The starting design is an 87-residue helical minibinder, modelled against a single-stranded DNA-binding protein from Bacillota.

Target: MKVVVLGKEHLSGIGKKSGKPYDSNVVHIRFKQSGVDGEAVDSVWLDPAFIALAHIEVGATYDLDRDGRGQVVGFERVGVK

Starting design: SAEIALGNLYYIANMPAFRADTVRVIRRFVRENGGEVPSEEEEEELEDAELEGVSESEIDRLLSQLSPGVLRQASQEAQRVIRDDIQ

Predicted complex (target, then binder):
Amino acid sequence: MKVVVLGKEHLSGIGKKSGKPYDSNVVHIRFKQSGVDGEAVDSVWLDPAFIALAHIEVGATYDLDRDGRGQVVGFERVGVK
Amino acid sequence: SAEIALGNLYYIANMPAFRADTVRVIRRFVRENGGEVPSEEEEEELEDAELEGVSESEIDRLLSQLSPGVLRQASQEAQRVIRDDIQ
């Protein structure tokens, strides 16, 4: 599906309850969705090893591919603004 | 969307730092929607280590019991809980 990046963040540290490390990217997107007048918005949690935050451009359009569990298996830039 | 919420829940549940909290959220939403999960009293007796031991297939089974609207709600709540733990 085609999505536009509205924002990006990198979450890393040690979980206060678990005492275990965490490391994730979160990408905020907008996209066209059937039944939505205008555009829908959402957040996508991504493994930094899959795509580094620096490679994600705010304002760019990406092709988001998910498997049957909704896990991201593709996040490739398409077109330029 | 429900598909993004599903992927987020599965991803977050498989992060060791957040697995126990995320599984608790998922089970709460399954229970509230009439699904098959331990009672609230049984859930209170579970240690975080037991929740971290929940298999991927059990997480799939739990998530399959949630409607699209409930998946979105569960995803938002799980993310809220996690961000409180990060902050």
């Amino acid at each position: 599906m085609k999505v536009v990046v509205l924002g990006k963040e990198h979450l890393s540290g040690i979980g206060k309850k678990s005492g275990k490390p965490y490391d994730s990217n979160v990408v905020h997107i907008r996209f066209k969705q059937s039944g939505v007048d205008g555009e829908a918005v959402d957040s996508v949690w991504l493994d930094p090893a899959f795509i580094a935050l620096a490679h994600i451009e705010v304002g760019a359009t990406y092709d988001l591919d998910r498997d049957g569990r909704g896990q991201v298996v593709g996040f490739e830039r398409v077109g330029v603004k | 969307s429900a598909e993004i919420a599903l992927g987020n829940l599965y991803y977050i549940a498989n992060m060791p730092a957040f697995r126990a909290d995320t599984v608790r959220v998922i089970r709460r939403f399954v229970r509230e929607n009439g699904g098959e999960v331990p009672s609230e009293e049984e859930e209170e007796e579970l240690e975080d280590a037991e929740l971290e031991g929940v298999s991927e297939s059990e997480i799939d089974r739990l998530l399959s019991q949630l409607s699209p609207g409930v998946l979105r709600q569960a995803s938002q709540e799980a993310q809220r809980v996690i961000r409180d733990d990060i902050q």

The binder's first helix lies along the target's strands, reaching Phe31, Trp45 and Arg69. The following loop meets the target's Tyr22, and the fifth helix reaches its Trp45 and its Lys16–Lys17 loop. Every structure and outcome here comes from prediction, and none from the laboratory. Each candidate carries substitutions in the parent, the best binder design so far.

## Candidate 1

Problem. With serine 1 to tyrosine and glutamate 3 to alanine, is the candidate predicted to bind less well than the parent?

Solution. Yes, less well. Tyr1 keeps contact with the target's Phe31 and reaches Gln33 and Ala40, but gives up the backbone hydrogen bond to Asp42. Ala3 only grazes the target's Arg66, and the binder's Ile4 leaves the target's Val44. The new contacts apparently do not repay these losses.

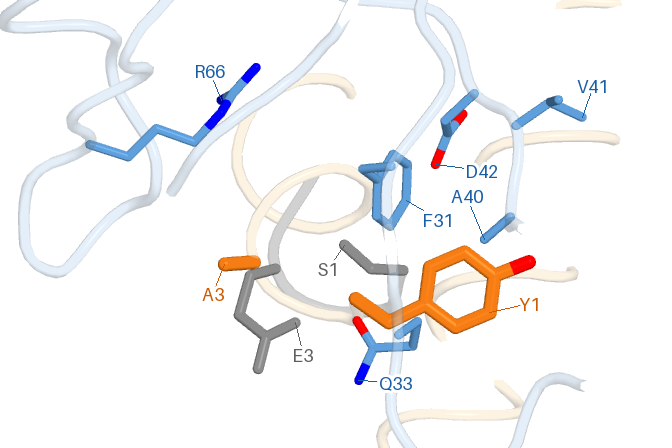
Serine 1 to tyrosine and glutamate 3 to alanine near the target's Phe31, Asp42 and Arg66, with old side chains gray, new ones orange and target residues blue. These views use one predicted model apiece and draw its polar contacts as dashes; the text follows the consensus of the predictions, so the two can differ.

## Candidate 2

Problem. Do tyrosine 11 to arginine and isoleucine 12 to phenylalanine strengthen or weaken the modelled complex?

Solution. They strengthen it, and this candidate becomes the parent. Arg11 still lies against the target's Trp45, Leu46 and Asp47, but hydrogen-bonds to the backbone of Asp23 instead of Leu46 and Asp47. Its positive charge may suit these acidic neighbors. Phe12 offers an aromatic ring to the target's Trp45, which the binder's Ile82 now also touches. Either substitution could be responsible.

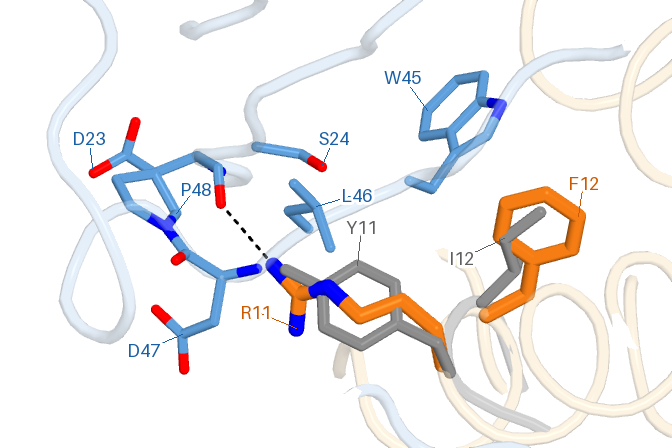
Tyrosine 11 to arginine and isoleucine 12 to phenylalanine by the target's Asp23, Trp45 and Asp47.

## Candidate 3

Problem. How do arginine 11 to methionine, phenylalanine 18 to isoleucine, aspartate 21 to asparagine and glutamate 52 to serine affect predicted binding?

Solution. It becomes weaker. Met11 preserves the packing but loses the hydrogen bond to the target's Asp23, and Ile18 leaves the target's Tyr22. Neutral Asn21 and Ser52 forfeit salt bridges to the target's Lys17 and Lys20. New bridges from the binder's Asp48 and Glu56 seem insufficient to compensate.

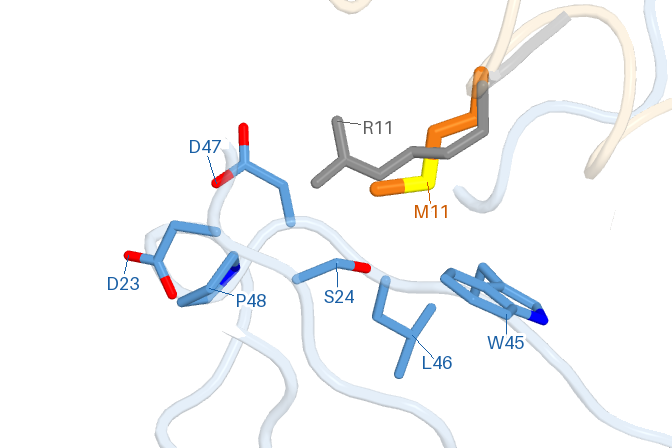
Arginine 11 to methionine beside the target's Asp23, Trp45 and Asp47.

## Candidate 4

Problem. Are serine 1 to asparagine, leucine 6 to tyrosine, alanine 17 to glutamate and aspartate 85 to tyrosine expected to give a stronger binder?

Solution. No, a far weaker one. Asn1 and Tyr6 keep their predecessors' contacts, and Glu17 adds the target's Gly15. Tyr85, however, loses the hydrogen bonds to the backbone of the target's Lys16 and Lys17. A small carboxylate probably fits this basic loop better than a ring, though the other substitutions may share the cost.

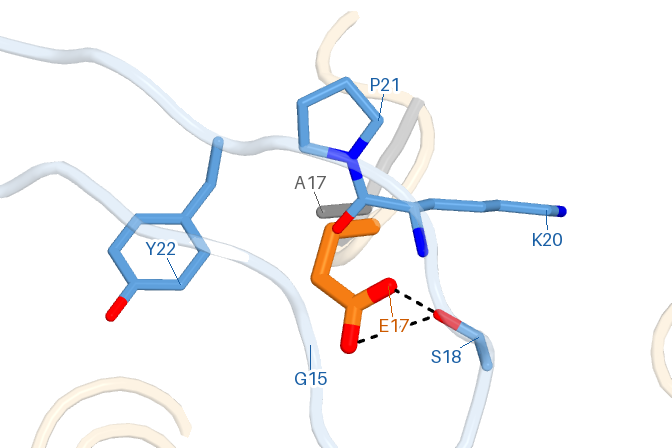
Alanine 17 to glutamate near the target's Ser18, Lys20 and Tyr22.

## Candidate 5

Problem. With glutamate 3 to glutamine and glutamate 40 to serine, does the candidate bind more tightly in the model?

Solution. No, binding is essentially unchanged, and the parent stays. Gln3 rests against the target's Arg66, which the parent's glutamate only brushes, and the binder's Ile4 joins it there. Position 40 has no lasting target contact either way. The extra packing seems to add little.

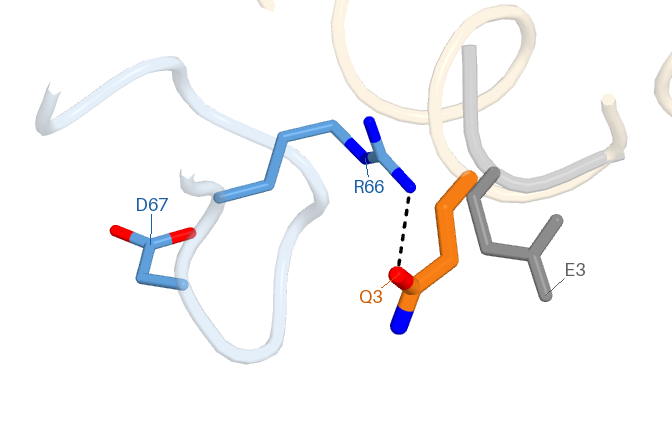
Glutamate 3 to glutamine beside the target's Arg66 and Asp67.

## Candidate 6

Problem. Would glutamate 3 to glutamine with glycine 53 to alanine lower the predicted affinity?

Solution. No, it stays about the same, and the parent is kept. Gln3 again meets the target's Arg66, while position 53 stays clear of the target. This repeat suggests that position 3 can do without its charge.

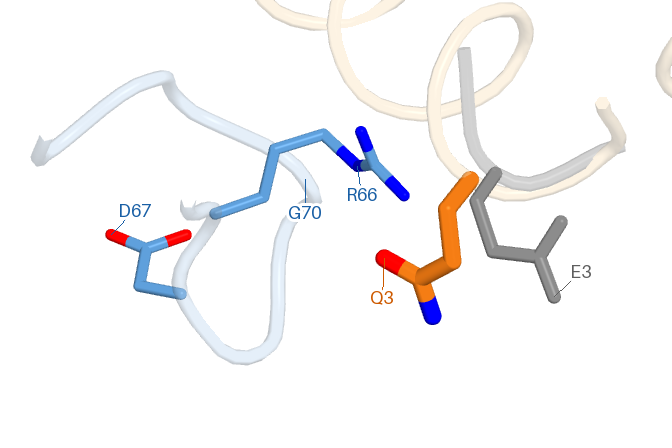
Glutamate 3 to glutamine near the target's Arg66, Asp67 and Gly70.

## Candidate 7

Problem. Do serine 1 to tyrosine, glutamate 3 to aspartate, aspartate 85 to glutamate and isoleucine 86 to tryptophan strengthen or weaken the predicted complex?

Solution. They weaken it greatly. Asp3 gains a salt bridge to the target's Arg66, but Tyr1 loses the target's Phe31 and Asp42. Trp86 finds no new partners. Glu85 keeps its charge yet loses the hydrogen bonds to the target's loop backbone, suggesting that side-chain length matters there too.

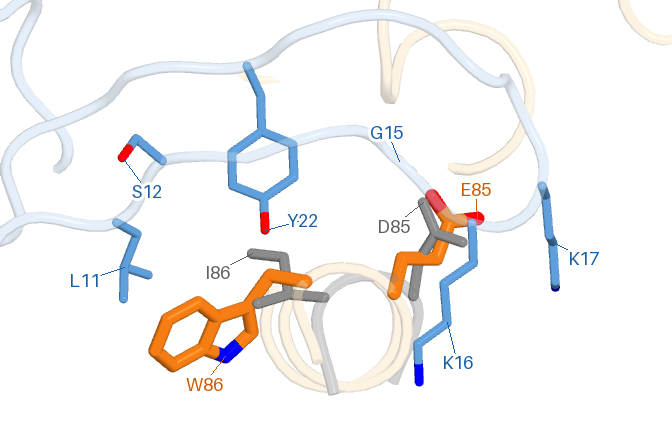
Aspartate 85 to glutamate and isoleucine 86 to tryptophan by the target's Leu11, Lys16, Lys17 and Tyr22.

## Candidate 8

Problem. What do alanine 17 to arginine and aspartate 60 to arginine do to computed binding?

Solution. It becomes much weaker. Arg60 replaces a salt bridge to the target's Arg69 with a likely repulsion. Arg17 brings bulk and positive charge beside the target's Lys20, and the binder's Asp85 loses its hold on the target's Gly15 and Lys16. Both sites are basic, so either arginine could be costly.

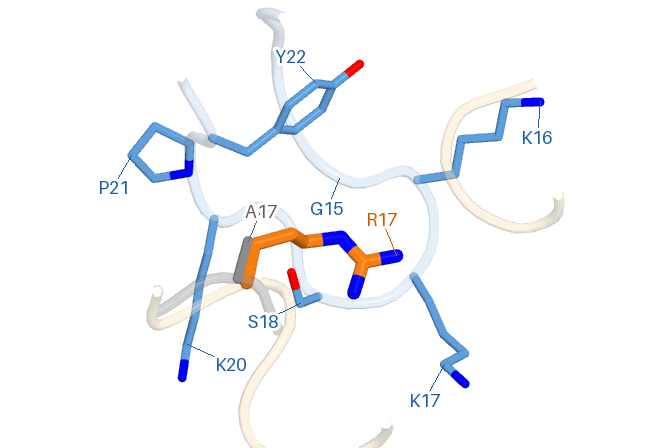
Alanine 17 to arginine among the target's Gly15, Ser18, Lys20 and Tyr22.

## Candidate 9

Problem. With glutamine 79 to valine and isoleucine 86 to tryptophan, is the candidate a stronger binder in the prediction?

Solution. No, it is weaker. Val79 still touches the target's Trp45, but its side chain cannot hydrogen-bond to it. Trp86 meets the target's Leu11 and Tyr22, just as isoleucine does, so its bulk brings no evident benefit. The contacts do not settle which substitution matters.

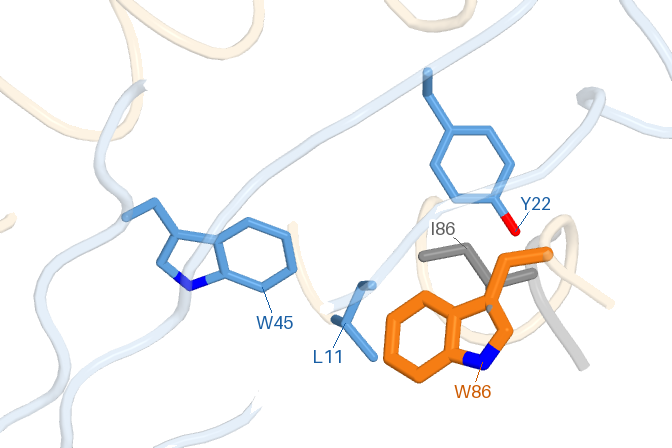
Isoleucine 86 to tryptophan near the target's Leu11, Tyr22 and Trp45.

## Candidate 10

Problem. Are phenylalanine 12 to tryptophan and aspartate 85 to tyrosine predicted to tighten binding?

Solution. No, binding is weaker. Trp12 keeps contact with the target's Trp45. Tyr85 touches the target's Lys17 and makes a backbone-to-backbone hydrogen bond with Lys16, but loses the aspartate's fuller grip on that loop. This is the more visible loss, though it is not tested alone.

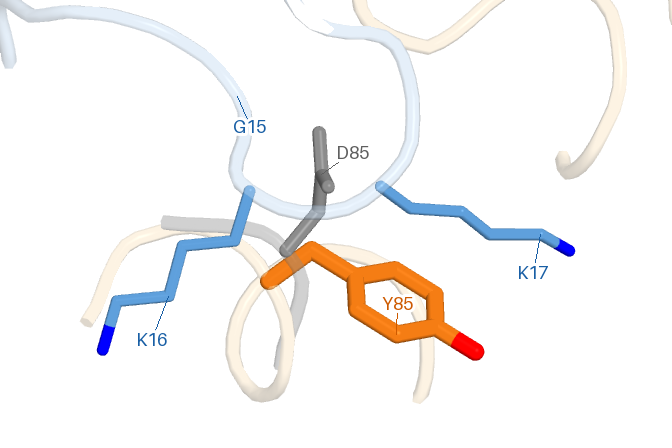
Aspartate 85 to tyrosine against the target's Gly15, Lys16 and Lys17.

## Candidate 11

Problem. With glutamate 3 to glutamine, asparagine 14 to glutamine, glutamine 79 to glutamate and valine 81 to isoleucine, would the candidate be expected to bind less well?

Solution. No, it is expected to bind better, and it becomes the parent. The longer Gln14 reaches the target's Gln71 with a new hydrogen bond. The binder's Tyr10 also settles against that residue, and its Met15 against the target's Trp45. Glu79 stays on that tryptophan without the former hydrogen bond, which therefore looks dispensable. Gln3 only skims the target, and Ile81 makes no lasting contact. Gln14 is a plausible contributor, but its effect is not isolated.

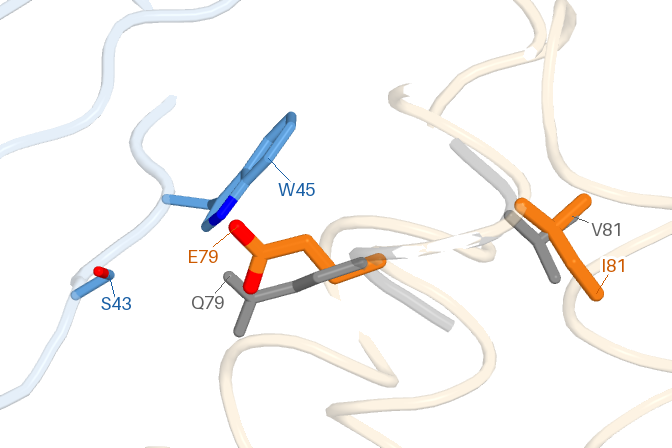
Glutamine 79 to glutamate and valine 81 to isoleucine, with the target's Ser43 and Trp45.

## Candidate 12

Problem. Do isoleucine 4 to tryptophan, tyrosine 10 to glutamine, phenylalanine 12 to tryptophan and glutamate 52 to tryptophan strengthen or weaken the computed complex?

Solution. They weaken it. Trp4 spreads onto the target's Met1, Ile29 and Leu64, and Trp12 stays on its Trp45. However, Gln10 and Gln14 lose their contacts with the target's Gln71, Met15 leaves the target's Trp45, and Trp52 cannot form the salt bridge to the target's Lys20. The wider hydrophobic contact apparently fails to offset these losses.

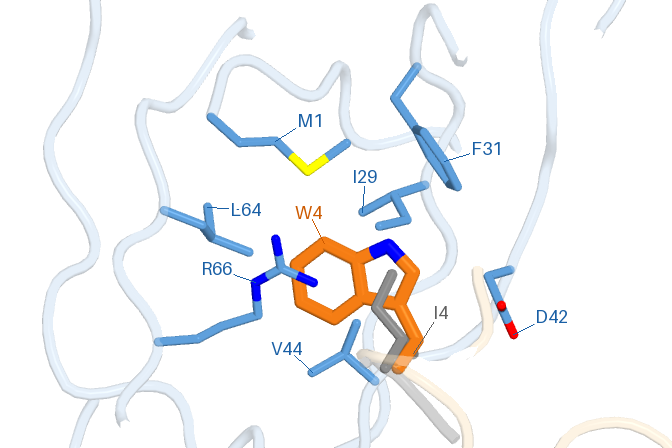
Isoleucine 4 to tryptophan among the target's Ile29, Phe31, Val44 and Leu64.

## Candidate 13

Problem. What consequence do phenylalanine 12 to proline and arginine 24 to lysine have for modelled binding?

Solution. It becomes far weaker. Pro12 loses the target's Trp45 and, lacking an amide hydrogen, probably distorts the first helix. The binder's Ser1, Ile4 and Leu6 also lose contacts. Lys24 avoids the arginine's close approach to the target's like-charged Lys17, but any relief is outweighed.

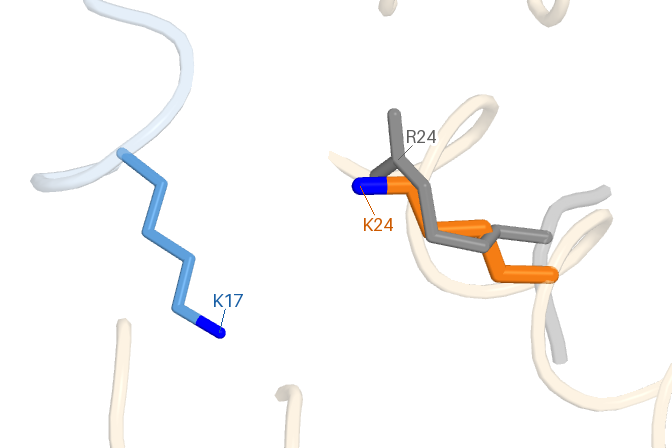
Arginine 24 to lysine, with the target's Lys17.

## Candidate 14

Problem. Do asparagine 8 to glutamine and phenylalanine 12 to proline make a stronger predicted binder?

Solution. No, a much weaker one. Gln8 keeps the hydrogen bond to the backbone of the target's Ser43, but loses both bonding and packing with Trp45. Pro12 again leaves that tryptophan, and the same contacts along the first helix disappear. The proline, shared with the previous candidate, is the likely common cause.

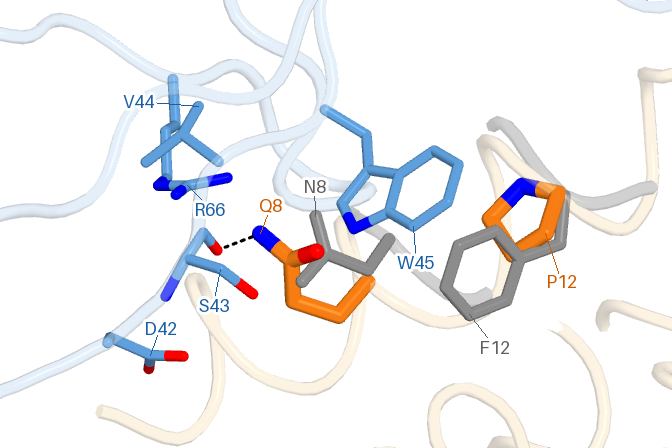
Asparagine 8 to glutamine and phenylalanine 12 to proline along the target's Ser43, Val44 and Trp45.

## Candidate 15

Problem. With asparagine 8 to isoleucine and proline 16 to tyrosine, is binding predicted to be tighter?

Solution. No, it is weaker. Tyr16 gains packing against the target's Lys20, but Ile8 has no side-chain amide to bond with the backbone of the target's Ser43 and Trp45. The binder's Ser1 and Arg11 also lose hydrogen bonds, suggesting that Asn8 helps seat the whole helix.

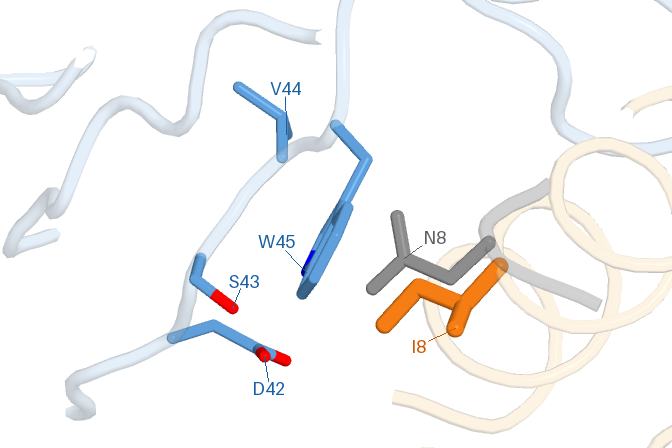
Asparagine 8 to isoleucine beside the target's Asp42, Ser43 and Trp45.

## Candidate 16

Problem. Would phenylalanine 18 to isoleucine and aspartate 85 to histidine make the candidate bind less well in the model?

Solution. Yes, less well. Ile18 again fails to hold the target's Tyr22. His85, like the tyrosine in candidate 10, keeps only a backbone hydrogen bond to the target's Lys16 and contact with its Lys17. The binder's Met15 also shifts from the target's Trp45 to Ser24. Either substitution could account for the decline.

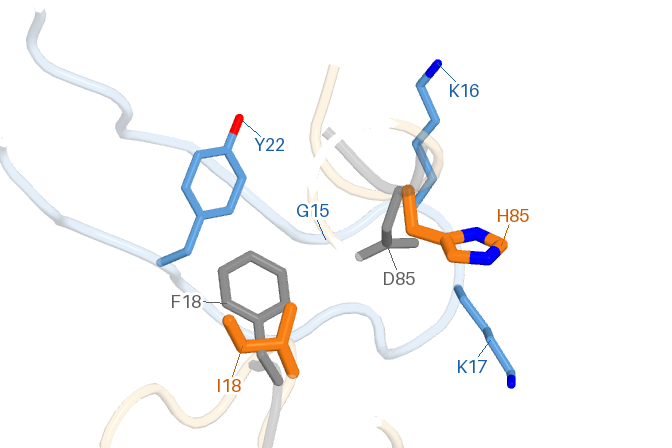
Aspartate 85 to histidine and phenylalanine 18 to isoleucine by the target's Lys16, Lys17 and Tyr22.

## What the target wants

The best design is candidate 11, which also carries the substitutions of candidate 2. It is predicted, with a confidently modelled interface, to bind better than the start.

Final design: SAQIALGNLYRFAQMPAFRADTVRVIRRFVRENGGEVPSEEEEEELEDAELEGVSESEIDRLLSQLSPGVLRQASQEAERIIRDDIQ

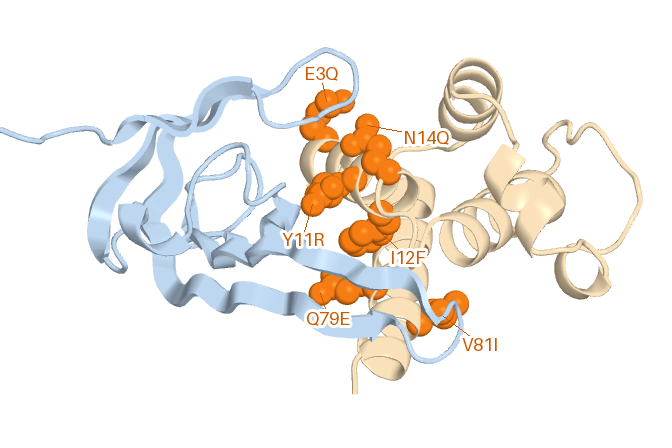
The final complex, with the target pale blue, the binder pale orange and side chains that differ from the start as orange spheres.

Most substitutions come in groups, so preferences at single positions are inferences. The predictions favor an intact first helix, with Asn8 bonding to the target's strand backbone and Phe12 against its Trp45. They also favor arginine at binder position 11, near the target's Asp23 and Asp47, and Tyr10 and Gln14 at the target's Gln71. The binder's Phe18 and Ile86 supply nonpolar packing on the target's Tyr22.

The target's basic patches appear to want acids: the binder's Asp21 at Lys17, Glu52 at Lys20 and Asp60 at Arg69. The binder's Asp85 seems especially suited to the target's Lys16–Lys17 backbone, since every candidate replacing it fares worse.

The predictions argue against proline at binder position 12, large charged residues in place of Ala17, arginine at position 60 and a nonpolar side chain at position 8. No candidate with tryptophan at position 4, 12, 52 or 86 improves on its parent, so keeping well-placed hydrogen bonds and charge pairs looks more promising than adding bulk.